Researcher: The target is the DUF503 domain-containing protein from Armatimonadota bacterium, and the binder is a small designed protein. Every structure and every binding effect we discuss is a computer prediction, not a laboratory measurement.

Target sequence: MRPLPGRLLSRPVATVGVLELTFRLEGCRSLKAKRQVLRSLIDRLRHRYEVSVAELEHQDAWDLTTIGVAVISANATLVRRMLDDLVDYADGSTDAELIEVHTELFGAGD

Starting binder: MERGLEELEEALEFFRAKPSAVTALEIFKSAVGRPEILADPRFERALDVVEGRIDELSPLQARIVRRKLEEVRAERRRALAQ

Predicted complex (target, then binder):
């Protein structure tokens, strides 16, 4: 077996894609109201995609949340597409306004 | 060709193939913590490519990319002042 120059294909490399999505929750005036919107949002993401999802920041704010989403695949292009689709899906939410997106890819290439 | 700029060029290839917020953000991240990339004229040209195609993105993605592009251009101006 002969490895390719500069890019190694001699072993599998998992790519992990991470999104951090920040939402403003207009109309939420309590943490109870926020938790209902947040639970619905997280459940919809999990239902539509096979992803890991959790609130990362703003747990004590009623009108703001940052959630993290992680996907993994051996195919970096597929990871990029899944992240793109996730952003588009999150933007379509009527319960929460997507206001910020951060991305990280890990393990793509050597 | 400089090794650090290979990462910039690779990120630009992904954006050209599929313009999106994700691929645009990868271009911006190629220069994070790298003042020499931030100052390079090739990075400025990559930013111009992103800006010129930003209308191909969804309205949300365009808004996010436009805001980050402004931040990166400000960082570039600071790097050039050094």
């Amino acid at each position: 077996m002969r490895p390719l120059p500069g890019r190694l294909l001699s072993r599998p490399v998992a790519t992990v894609g991470v999104l951090e999505l920040t939402f403003r929750l207009e109309g939420c005036r309590s943490l109870k109201a926020k938790r209902q919107v947040l639970r619905s949002l997280i459940d919809r993401l999990r239902h539509r995609y096979e992803v890991s999802v959790a609130e990362l920041e703003h747990q004590d704010a009623w009108d703001l949340t940052t959630i993290g989403v992680a996907v993994i695949s051996a195919n970096a292009t597929l990871v990029r597409r899944m992240l793109d689709d996730l952003v588009d899906y999150a933007d379509g939410s009527t319960d929460a306004e997507l206001i910020e997106v951060h991305t990280e890819l890990f393990g793509a290439g050597d | 060709m400089e090794r650090g700029l290979e990462e910039l060029e690779e990120a630009l290839e992904f954006f050209r193939a599929k313009p999106s917020a994700v691929t645009a953000l990868e271009i911006f991240k190629s220069a994070v913590g790298r003042p020499e990339i931030l100052a390079d004229p090739r990075f400025e040209r990559a930013l111009d490519v992103v800006e010129g195609r930003i209308d191909e993105l969804s309205p949300l993605q365009a808004r996010i990319v436009r805001r980050k592009l402004e931040e990166v251009r400000a960082e570039r101006r600071r790097a050039l002042a050094q």

Researcher: The starting binder is the current lead. The first variant carries two mutations, Glu26→Arg in binder helix 2 and Leu60→Phe in binder helix 5. Briefly: Glu26→Arg with Leu60→Phe, and binding?

Modeller: I can't name a contact for either old residue, because the starting binder isn't placed confidently on the target. As for the outcome, the pair is predicted to impair binding, so the current lead stays. The variant isn't placed confidently either, so contacts can't explain the drop or divide it between the two mutations.

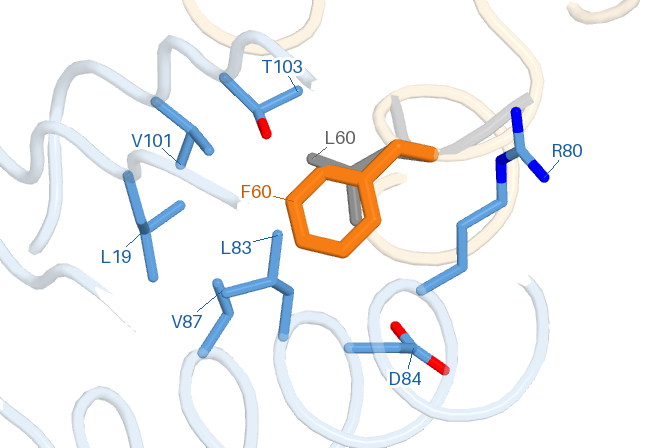
Close-up of Leu60→Phe, with the old side chain in gray, the new one in orange and target residues in blue, including Leu83, Asp84 and Val87. Throughout, dashed lines are the polar contacts of just the one model drawn; the text follows the consensus of the predictions, so the two can differ.

Researcher: Next, Val22→Asn in helix 2 together with Arg63→Ser in helix 5. Does this pair leave binding intact?

Modeller: The old valine and arginine again have no dependable contacts to report. No, the pair is predicted to impair binding, and it is dropped. The new asparagine and serine have no reliable placement. One possible reason is that asparagine gives up valine's greasy surface, but the arginine changed too, so the cause stays open.

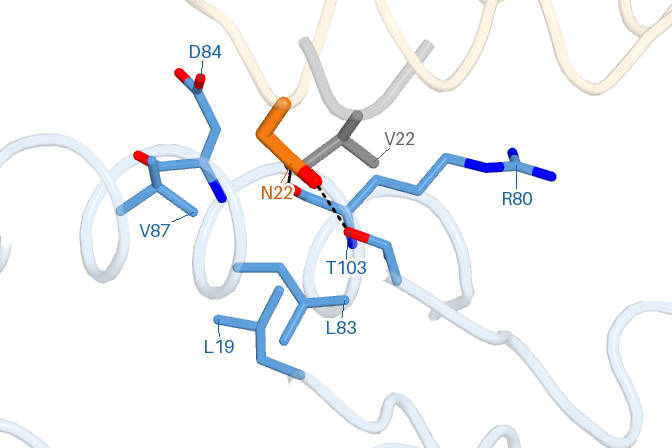
Close-up of Val22→Asn, with target residues Arg80, Leu83 and Asp84 among those drawn.

Researcher: Now a single mutation, Arg67→Asn in helix 5, which swaps a long, positively charged side chain for a short, neutral one. Is this variant worth synthesizing if my goal is tighter binding?

Modeller: Arg67 has no trustworthy contact in the current lead. Probably not; predicted binding looks about the same, and the lead is unchanged. Asn67 isn't confidently placed either, so the contacts don't say why losing the charge matters so little.

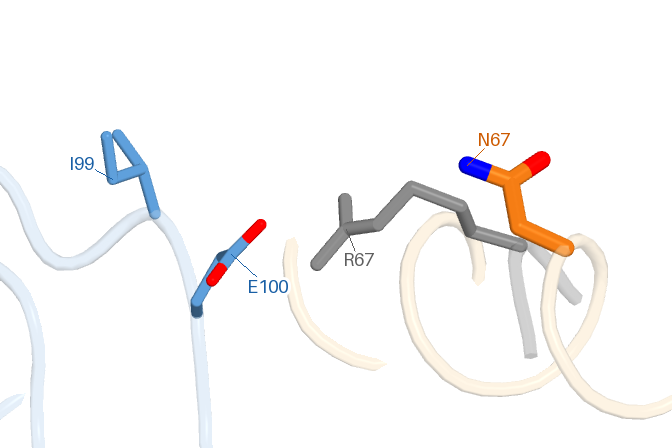
Close-up of Arg67→Asn beside target residues Ile99 and Glu100.

Researcher: Leu25→Met in helix 2 exchanges one greasy side chain for another. Does this variant bind the target more tightly or more loosely than the current lead?

Modeller: Leu25 has no reliably placed partner on the target. Neither; the variant is predicted to bind about as well, and the lead stays as it is. Met25 has no confident placement. The two side chains are alike in size and greasiness, which may be why little changes.

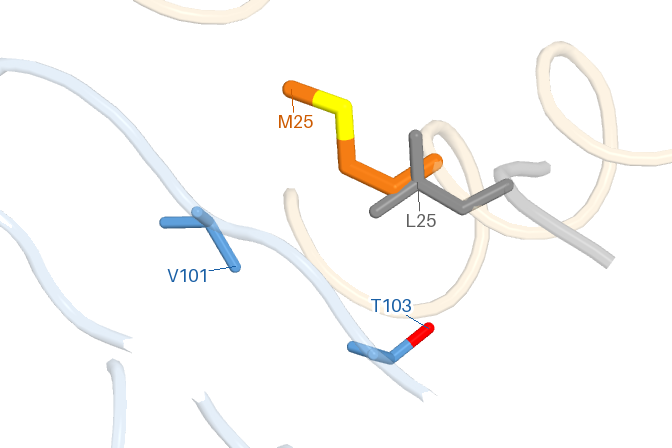
Close-up of Leu25→Met beside target residues Val101 and Thr103.

Researcher: Phe14→Arg in helix 1 trades an aromatic ring for a positive charge. Would it be a step backward for this binder?

Modeller: Phe14 has no confident contact to lose. No, a step forward: predicted binding improves, and this variant becomes the current lead. It is also placed confidently on the target, with Arg14 packing against the target's Arg80. Two positive charges side by side should repel, so this contact doesn't readily explain the gain.

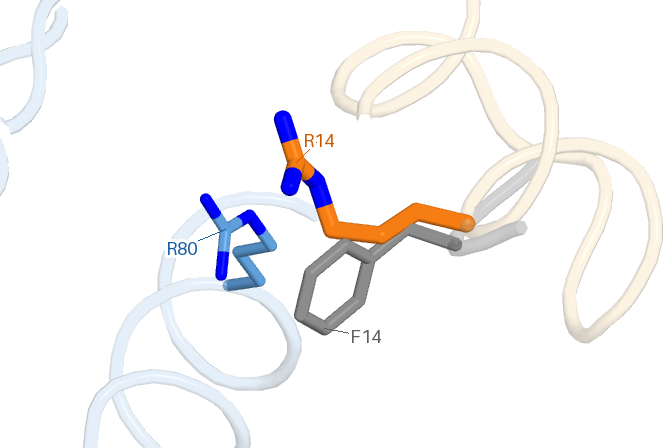
Close-up of Phe14→Arg beside target residue Arg80.

Researcher: With Arg14 in place, take Val22→Thr in helix 2. Briefly: Val22→Thr and binding?

Modeller: Val22 packs against the target's Arg80, Leu83 and Asp84, and its backbone hydrogen-bonds to Asp84. The mutation is predicted to impair binding badly, so the lead stays. The variant has no confident placement. Threonine is close to valine in size but carries a polar hydroxyl, so the likely problem is polarity where a greasy surface is needed.

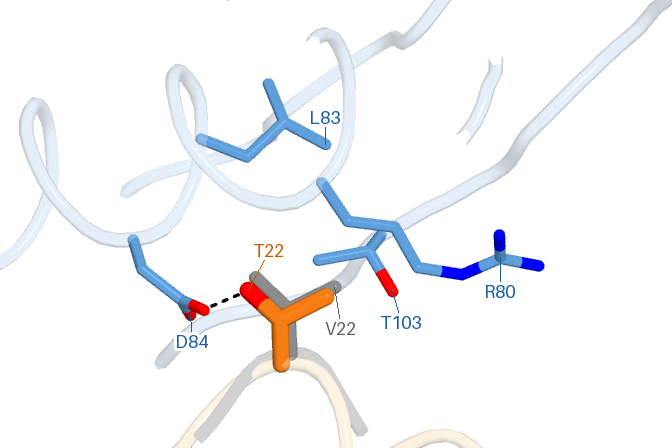
Close-up of Val22→Thr, with target residues Arg80, Leu83, Asp84 and Thr103.

Researcher: Gln61→Asn in helix 5 keeps the amide but shortens the side chain. Does it leave binding intact?

Modeller: Gln61 hydrogen-bonds to the target's Asp88 and packs against it. No, predicted binding is far worse, and the lead is kept. The binder is no longer confidently placed. The chemical group is the same, so the shorter reach is the likely fault.

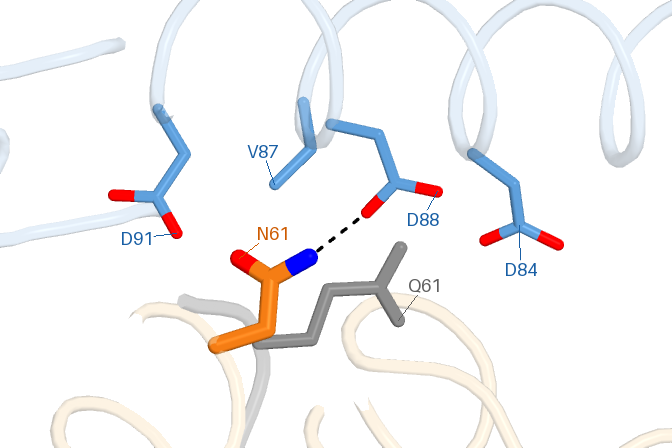
Close-up of Gln61→Asn, with target residues Asp84, Val87, Asp88 and Asp91.

Researcher: Val22→Thr again, this time with Ser58→His in the loop before helix 5. Is this variant worth synthesizing for tighter binding?

Modeller: Val22 has the contacts I described, and Ser58 hydrogen-bonds to the target's Asp88. No, it is predicted to bind far worse, and the lead stands. Neither new residue has a confident contact. Val22→Thr alone already has a large predicted cost, so it may account for this result; what histidine does can't be told.

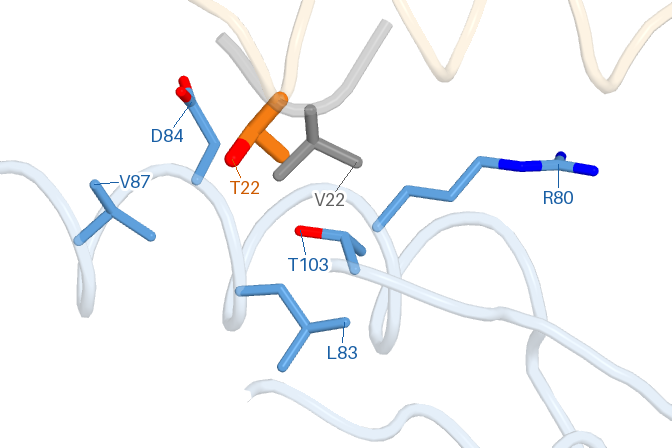
Close-up of Val22→Thr in the variant that also carries Ser58→His, with target residues Arg80, Leu83 and Asp84 among those drawn.

Researcher: Thr23→Ser in helix 2 and Leu60→Ala in helix 5 both make a side chain smaller. Does the pair bind more tightly or more loosely than the current lead?

Modeller: Thr23 has no steady contact with the target, while Leu60 packs against the target's Asp91. More tightly, and by a large predicted margin, so this variant becomes the current lead. Ser23 still has no steady contact, and Ala60 still packs against Asp91. Perhaps a small residue suits the spot beside a charged aspartate better than a bulky greasy one, but the two mutations aren't separated.

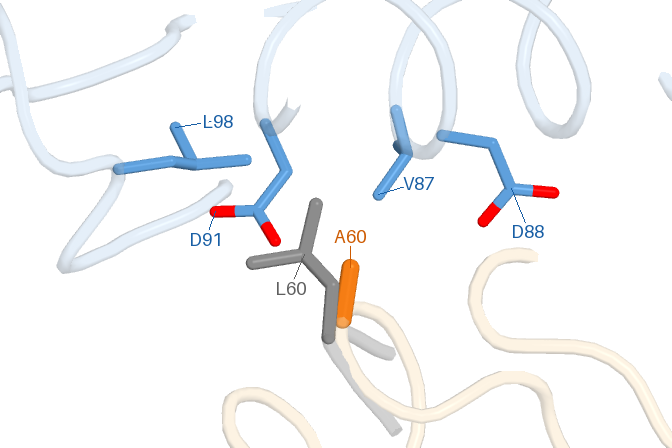
Close-up of Leu60→Ala, with target residues Val87, Asp88, Asp91 and Leu98.

Researcher: Building on that lead, Lys29→Tyr in helix 2 comes with Gln61→Leu in helix 5. Would this be a step backward?

Modeller: Lys29 forms a salt bridge with the target's Glu104, and Gln61 has its hydrogen bond to Asp88. Yes, predicted binding worsens, and the lead stays. Tyr29 now packs on His102 and Thr103 and hydrogen-bonds to His102, while Leu61 packs on Val87 and Asp91. The whole binder shifts, and Val22 loses its packing on Arg80. A likely reason is that greasy contacts don't make up for the lost polar and charged ones, though neither mutation can be blamed alone.

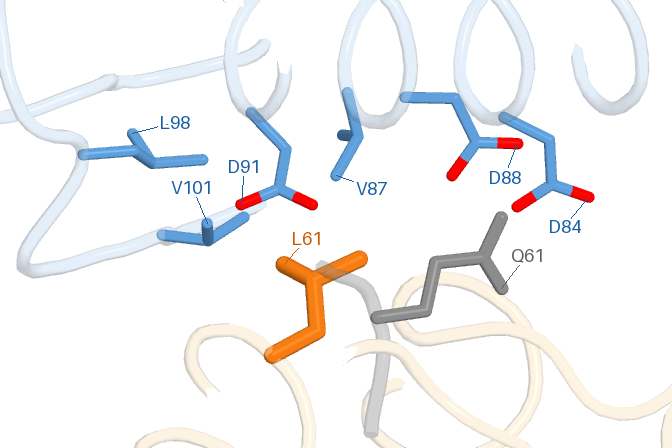
Close-up of Gln61→Leu, with target residues Val87, Asp88 and Asp91 among those drawn.

Researcher: Gln61→Asp with Lys68→Arg, both in helix 5. Briefly: this pair and binding?

Modeller: Gln61 hydrogen-bonds to Asp88, and Lys68 only grazes the target's His102. Predicted binding is severely impaired, and the lead is unchanged. Confident placement is lost. An aspartate at 61 would put a negative charge near the target's own Asp88, so repulsion is a plausible cause, with the share of Lys68→Arg unknown.

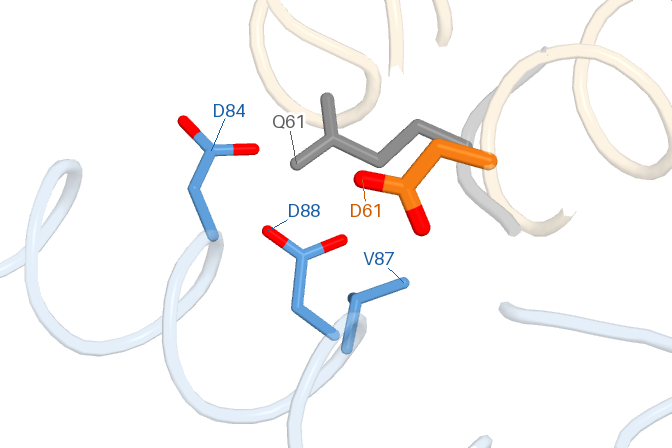
Close-up of Gln61→Asp, with the variant laid onto the earlier design's pose and target residues Asp84, Val87 and Asp88 drawn.

Researcher: Arg14→Trp in helix 1 with Val22→Glu in helix 2. Does that leave binding intact?

Modeller: Arg14 packs on Arg80; Val22 packs on Arg80, Leu83 and Asp84. No, the pair is predicted to bind far worse, and the lead remains. There is no confident placement to read new contacts from. Glutamate brings a negative charge where valine sat against Leu83 and Asp84, which probably hurts, but tryptophan's part isn't isolated.

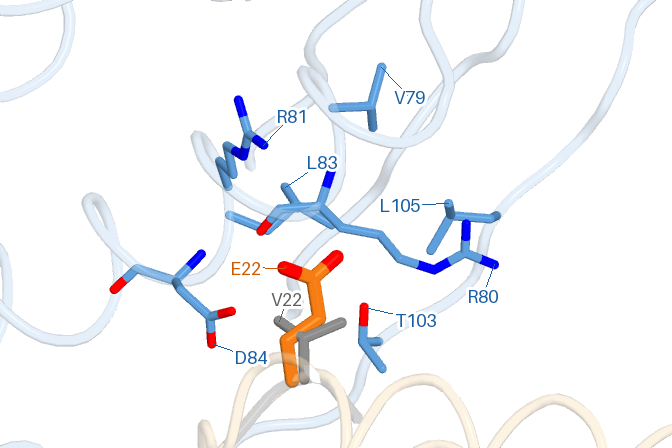
Close-up of Val22→Glu, with the variant laid onto the earlier design's pose and target residues Arg80, Leu83 and Asp84 among those drawn.

Researcher: Gln61→Arg puts a positive charge near the target's aspartates, and Arg63→Ala removes one, both in helix 5. Is this variant worth synthesizing for tighter binding?

Modeller: Besides Gln61's bond to Asp88, Arg63 has a salt bridge with Asp91 and a side-chain hydrogen bond to the backbone of Leu98. No, it is predicted to bind far worse, and it isn't adopted. Arg61 does gain salt bridges with Asp88 and Asp91, while Ala63 has no steady contact. Elsewhere, Ser58 loses its bond to Asp88 and Val22 its packing on Arg80. The new charge pairs may simply not repay those losses.

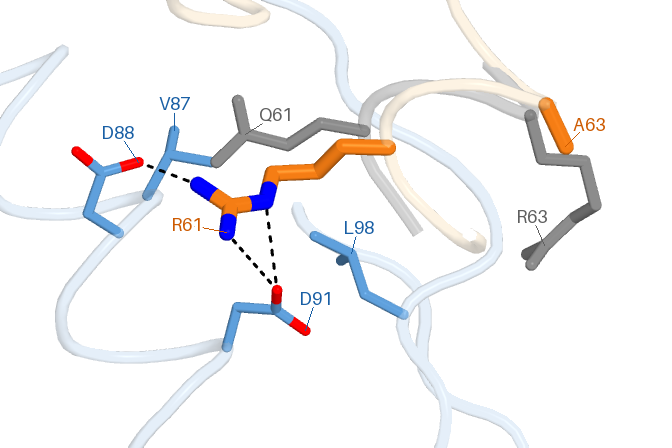
Close-up of Gln61→Arg and Arg63→Ala, with the old binder laid onto the new pose and target residues Val87, Asp88, Asp91 and Leu98 drawn.

Researcher: Two neighbors in helix 2: Leu25→Ala and Glu26→Gln. Does the variant bind more tightly or more loosely than the current lead?

Modeller: Leu25 packs on the target's Val101 and Thr103, and Glu26 forms a salt bridge with Arg80. More loosely, by a large predicted margin, so the lead stays. Ala25 hardly reaches Val101 and Thr103, and Gln26 packs on Thr103 without the salt bridge. Lost greasy bulk and lost charge pairing could each contribute; the pair doesn't say which matters more.

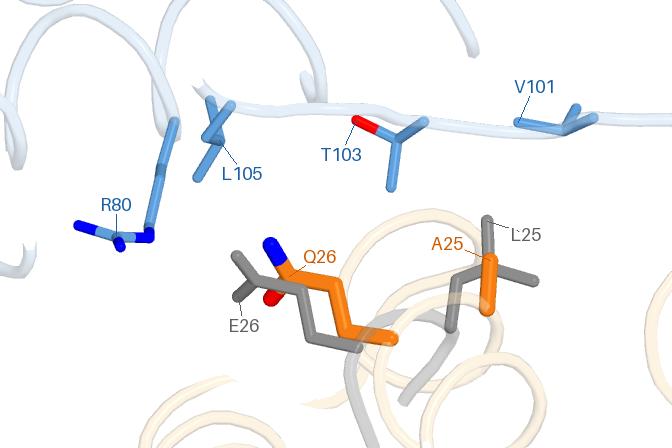
Close-up of Leu25→Ala and Glu26→Gln, with target residues Arg80, Val101, Thr103 and Leu105.

Researcher: Then Leu25→Gly alone, which removes that side chain altogether. Would it be a step backward?

Modeller: The contacts at stake are those with Val101 and Thr103. Yes, predicted binding worsens, and the lead is retained. Gly25 has no steady contact, and the binder shifts: Lys18 gains salt bridges with Asp84 and Asp88, but Val22 loses its backbone bond to Asp84. The missing greasy bulk is the likely cause.

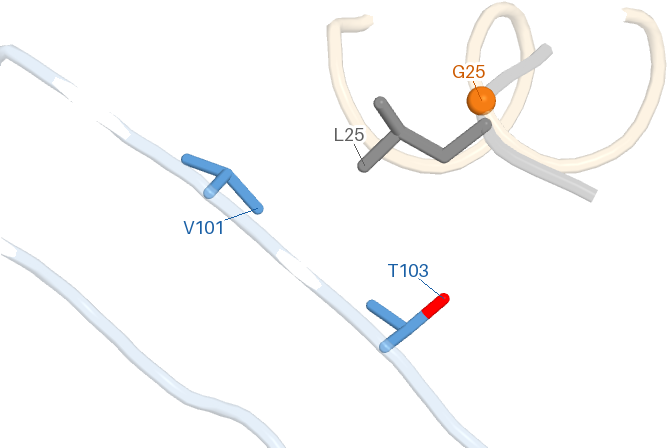
Close-up of Leu25→Gly beside target residues Val101 and Thr103.

Researcher: Arg63→Ala by itself now. Briefly: Arg63→Ala and binding?

Modeller: Arg63 has its salt bridge with Asp91 and its bond to the backbone of Leu98. No real effect is predicted, and the lead is left as it was. Ala63 makes no steady contact, yet Ser58 picks up a hydrogen bond to Asp91 and Lys29 one to the backbone of Thr103. Those gains may offset the lost charge pairing.

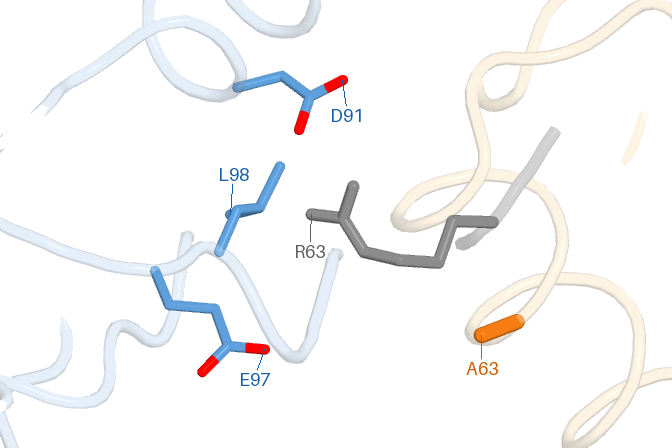
Close-up of Arg63→Ala, with target residues Asp91, Glu97 and Leu98.

Researcher: Ala21→Met in helix 2 replaces a tiny side chain with a long, greasy one. Does it leave binding intact?

Modeller: Ala21 touches the target through a backbone hydrogen bond to Asp84. Yes, and predicted binding improves, so this variant becomes the current lead. Met21 keeps that bond and also packs on Asp84, Val87 and Val101. The added greasy surface against the two valines is the likely benefit, even though Leu25 loses its packing on Val101.

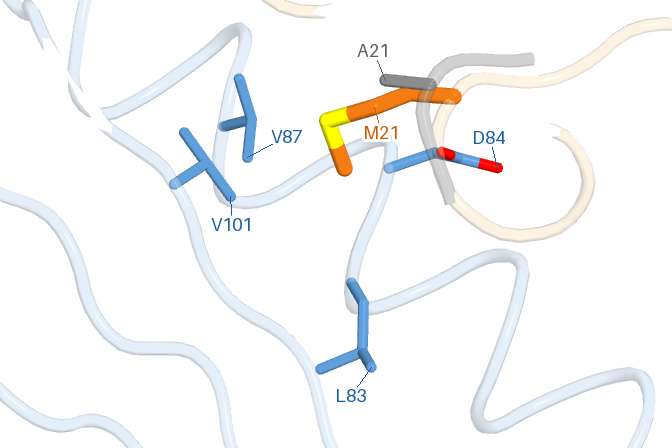
Close-up of Ala21→Met, with target residues Leu83, Asp84, Val87 and Val101.

Researcher: On top of Met21, Arg14→Phe in helix 1 and Gln61→Met in helix 5. Is this variant worth synthesizing for tighter binding?

Modeller: Arg14 packs on Arg80. Gln61 packs on Asp84 and Asp88, and its side chain hydrogen-bonds to Asp88 and to the backbone of Asp84. No, it is predicted to bind worse, and the lead stays. Phe14 packs on Thr77 and Arg80, and Met61 on Val87 and Asp88. Methionine can't replace glutamine's hydrogen bonds, which may be the cost, but phenylalanine's share is unresolved.

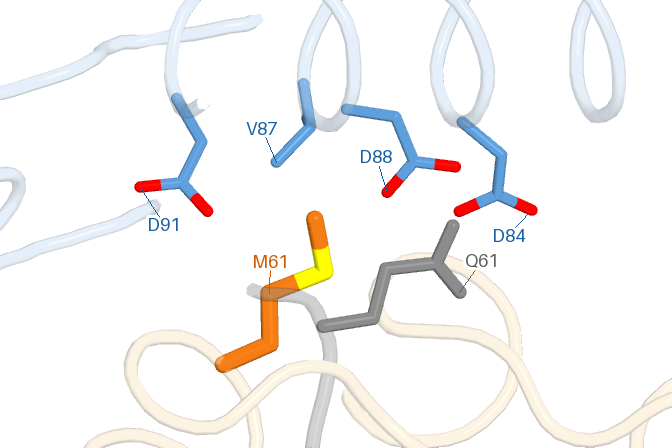
Close-up of Gln61→Met, with target residues Asp84, Val87, Asp88 and Asp91.

Researcher: Which variant is the best overall, and what does it carry?

Modeller: It is the Ala21→Met variant, which also carries Phe14→Arg, Thr23→Ser and Leu60→Ala. It is predicted to bind far better than the starting binder, and its placement on the target is confident.

Best binder: MERGLEELEEALERFRAKPSMVSALEIFKSAVGRPEILADPRFERALDVVEGRIDELSPAQARIVRRKLEEVRAERRRALAQ

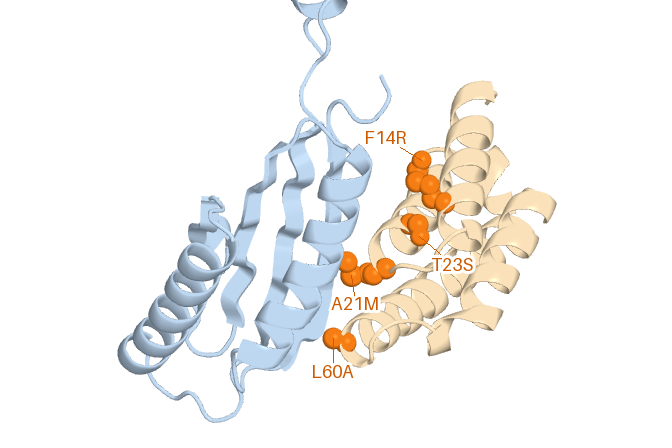
The whole complex, with the target in pale blue, the binder in pale orange and the side chains that differ from the start as orange spheres.

Researcher: So what does this target want from a binder?

Modeller: The predictions favor a greasy strip on helix 2 flanked by well-placed polar groups. Position 22 wants valine, against Arg80, Leu83 and Asp84: threonine alone is very costly, and the pairs containing asparagine or glutamate also do worse. Position 21 gains from methionine, which reaches Val87 and Val101. Position 25 needs greasy bulk; glycine hurts, and alanine falls in a much worse pair.

Researcher: And the polar positions?

Modeller: Position 61 favors glutamine, long enough to hydrogen-bond at Asp88. Asparagine alone fails badly, and leucine, aspartate, arginine and methionine all appear in worse pairs. Glu26 opposite Arg80 and Lys29 opposite Glu104 have sensible charge pairing, but their replacements were only tested in company. Arginine at 14 is favored over the original phenylalanine, for reasons the contacts leave unclear.

Researcher: What should I avoid, and where is there freedom?

Modeller: Avoid polar or acidic groups at 22, a shortened side chain at 61, and the loss of bulk at 25. Be wary of a negative charge facing the target's row of Asp84, Asp88 and Asp91. Small alanine at 60 looks promising beside Asp91, though it came with Thr23→Ser. Position 63 seems tolerant, since alanine there changes little despite a lost salt bridge. The broader lesson is that a new contact helps only if the rest of the interface holds: several variants gain salt bridges or packing and are still predicted to bind worse.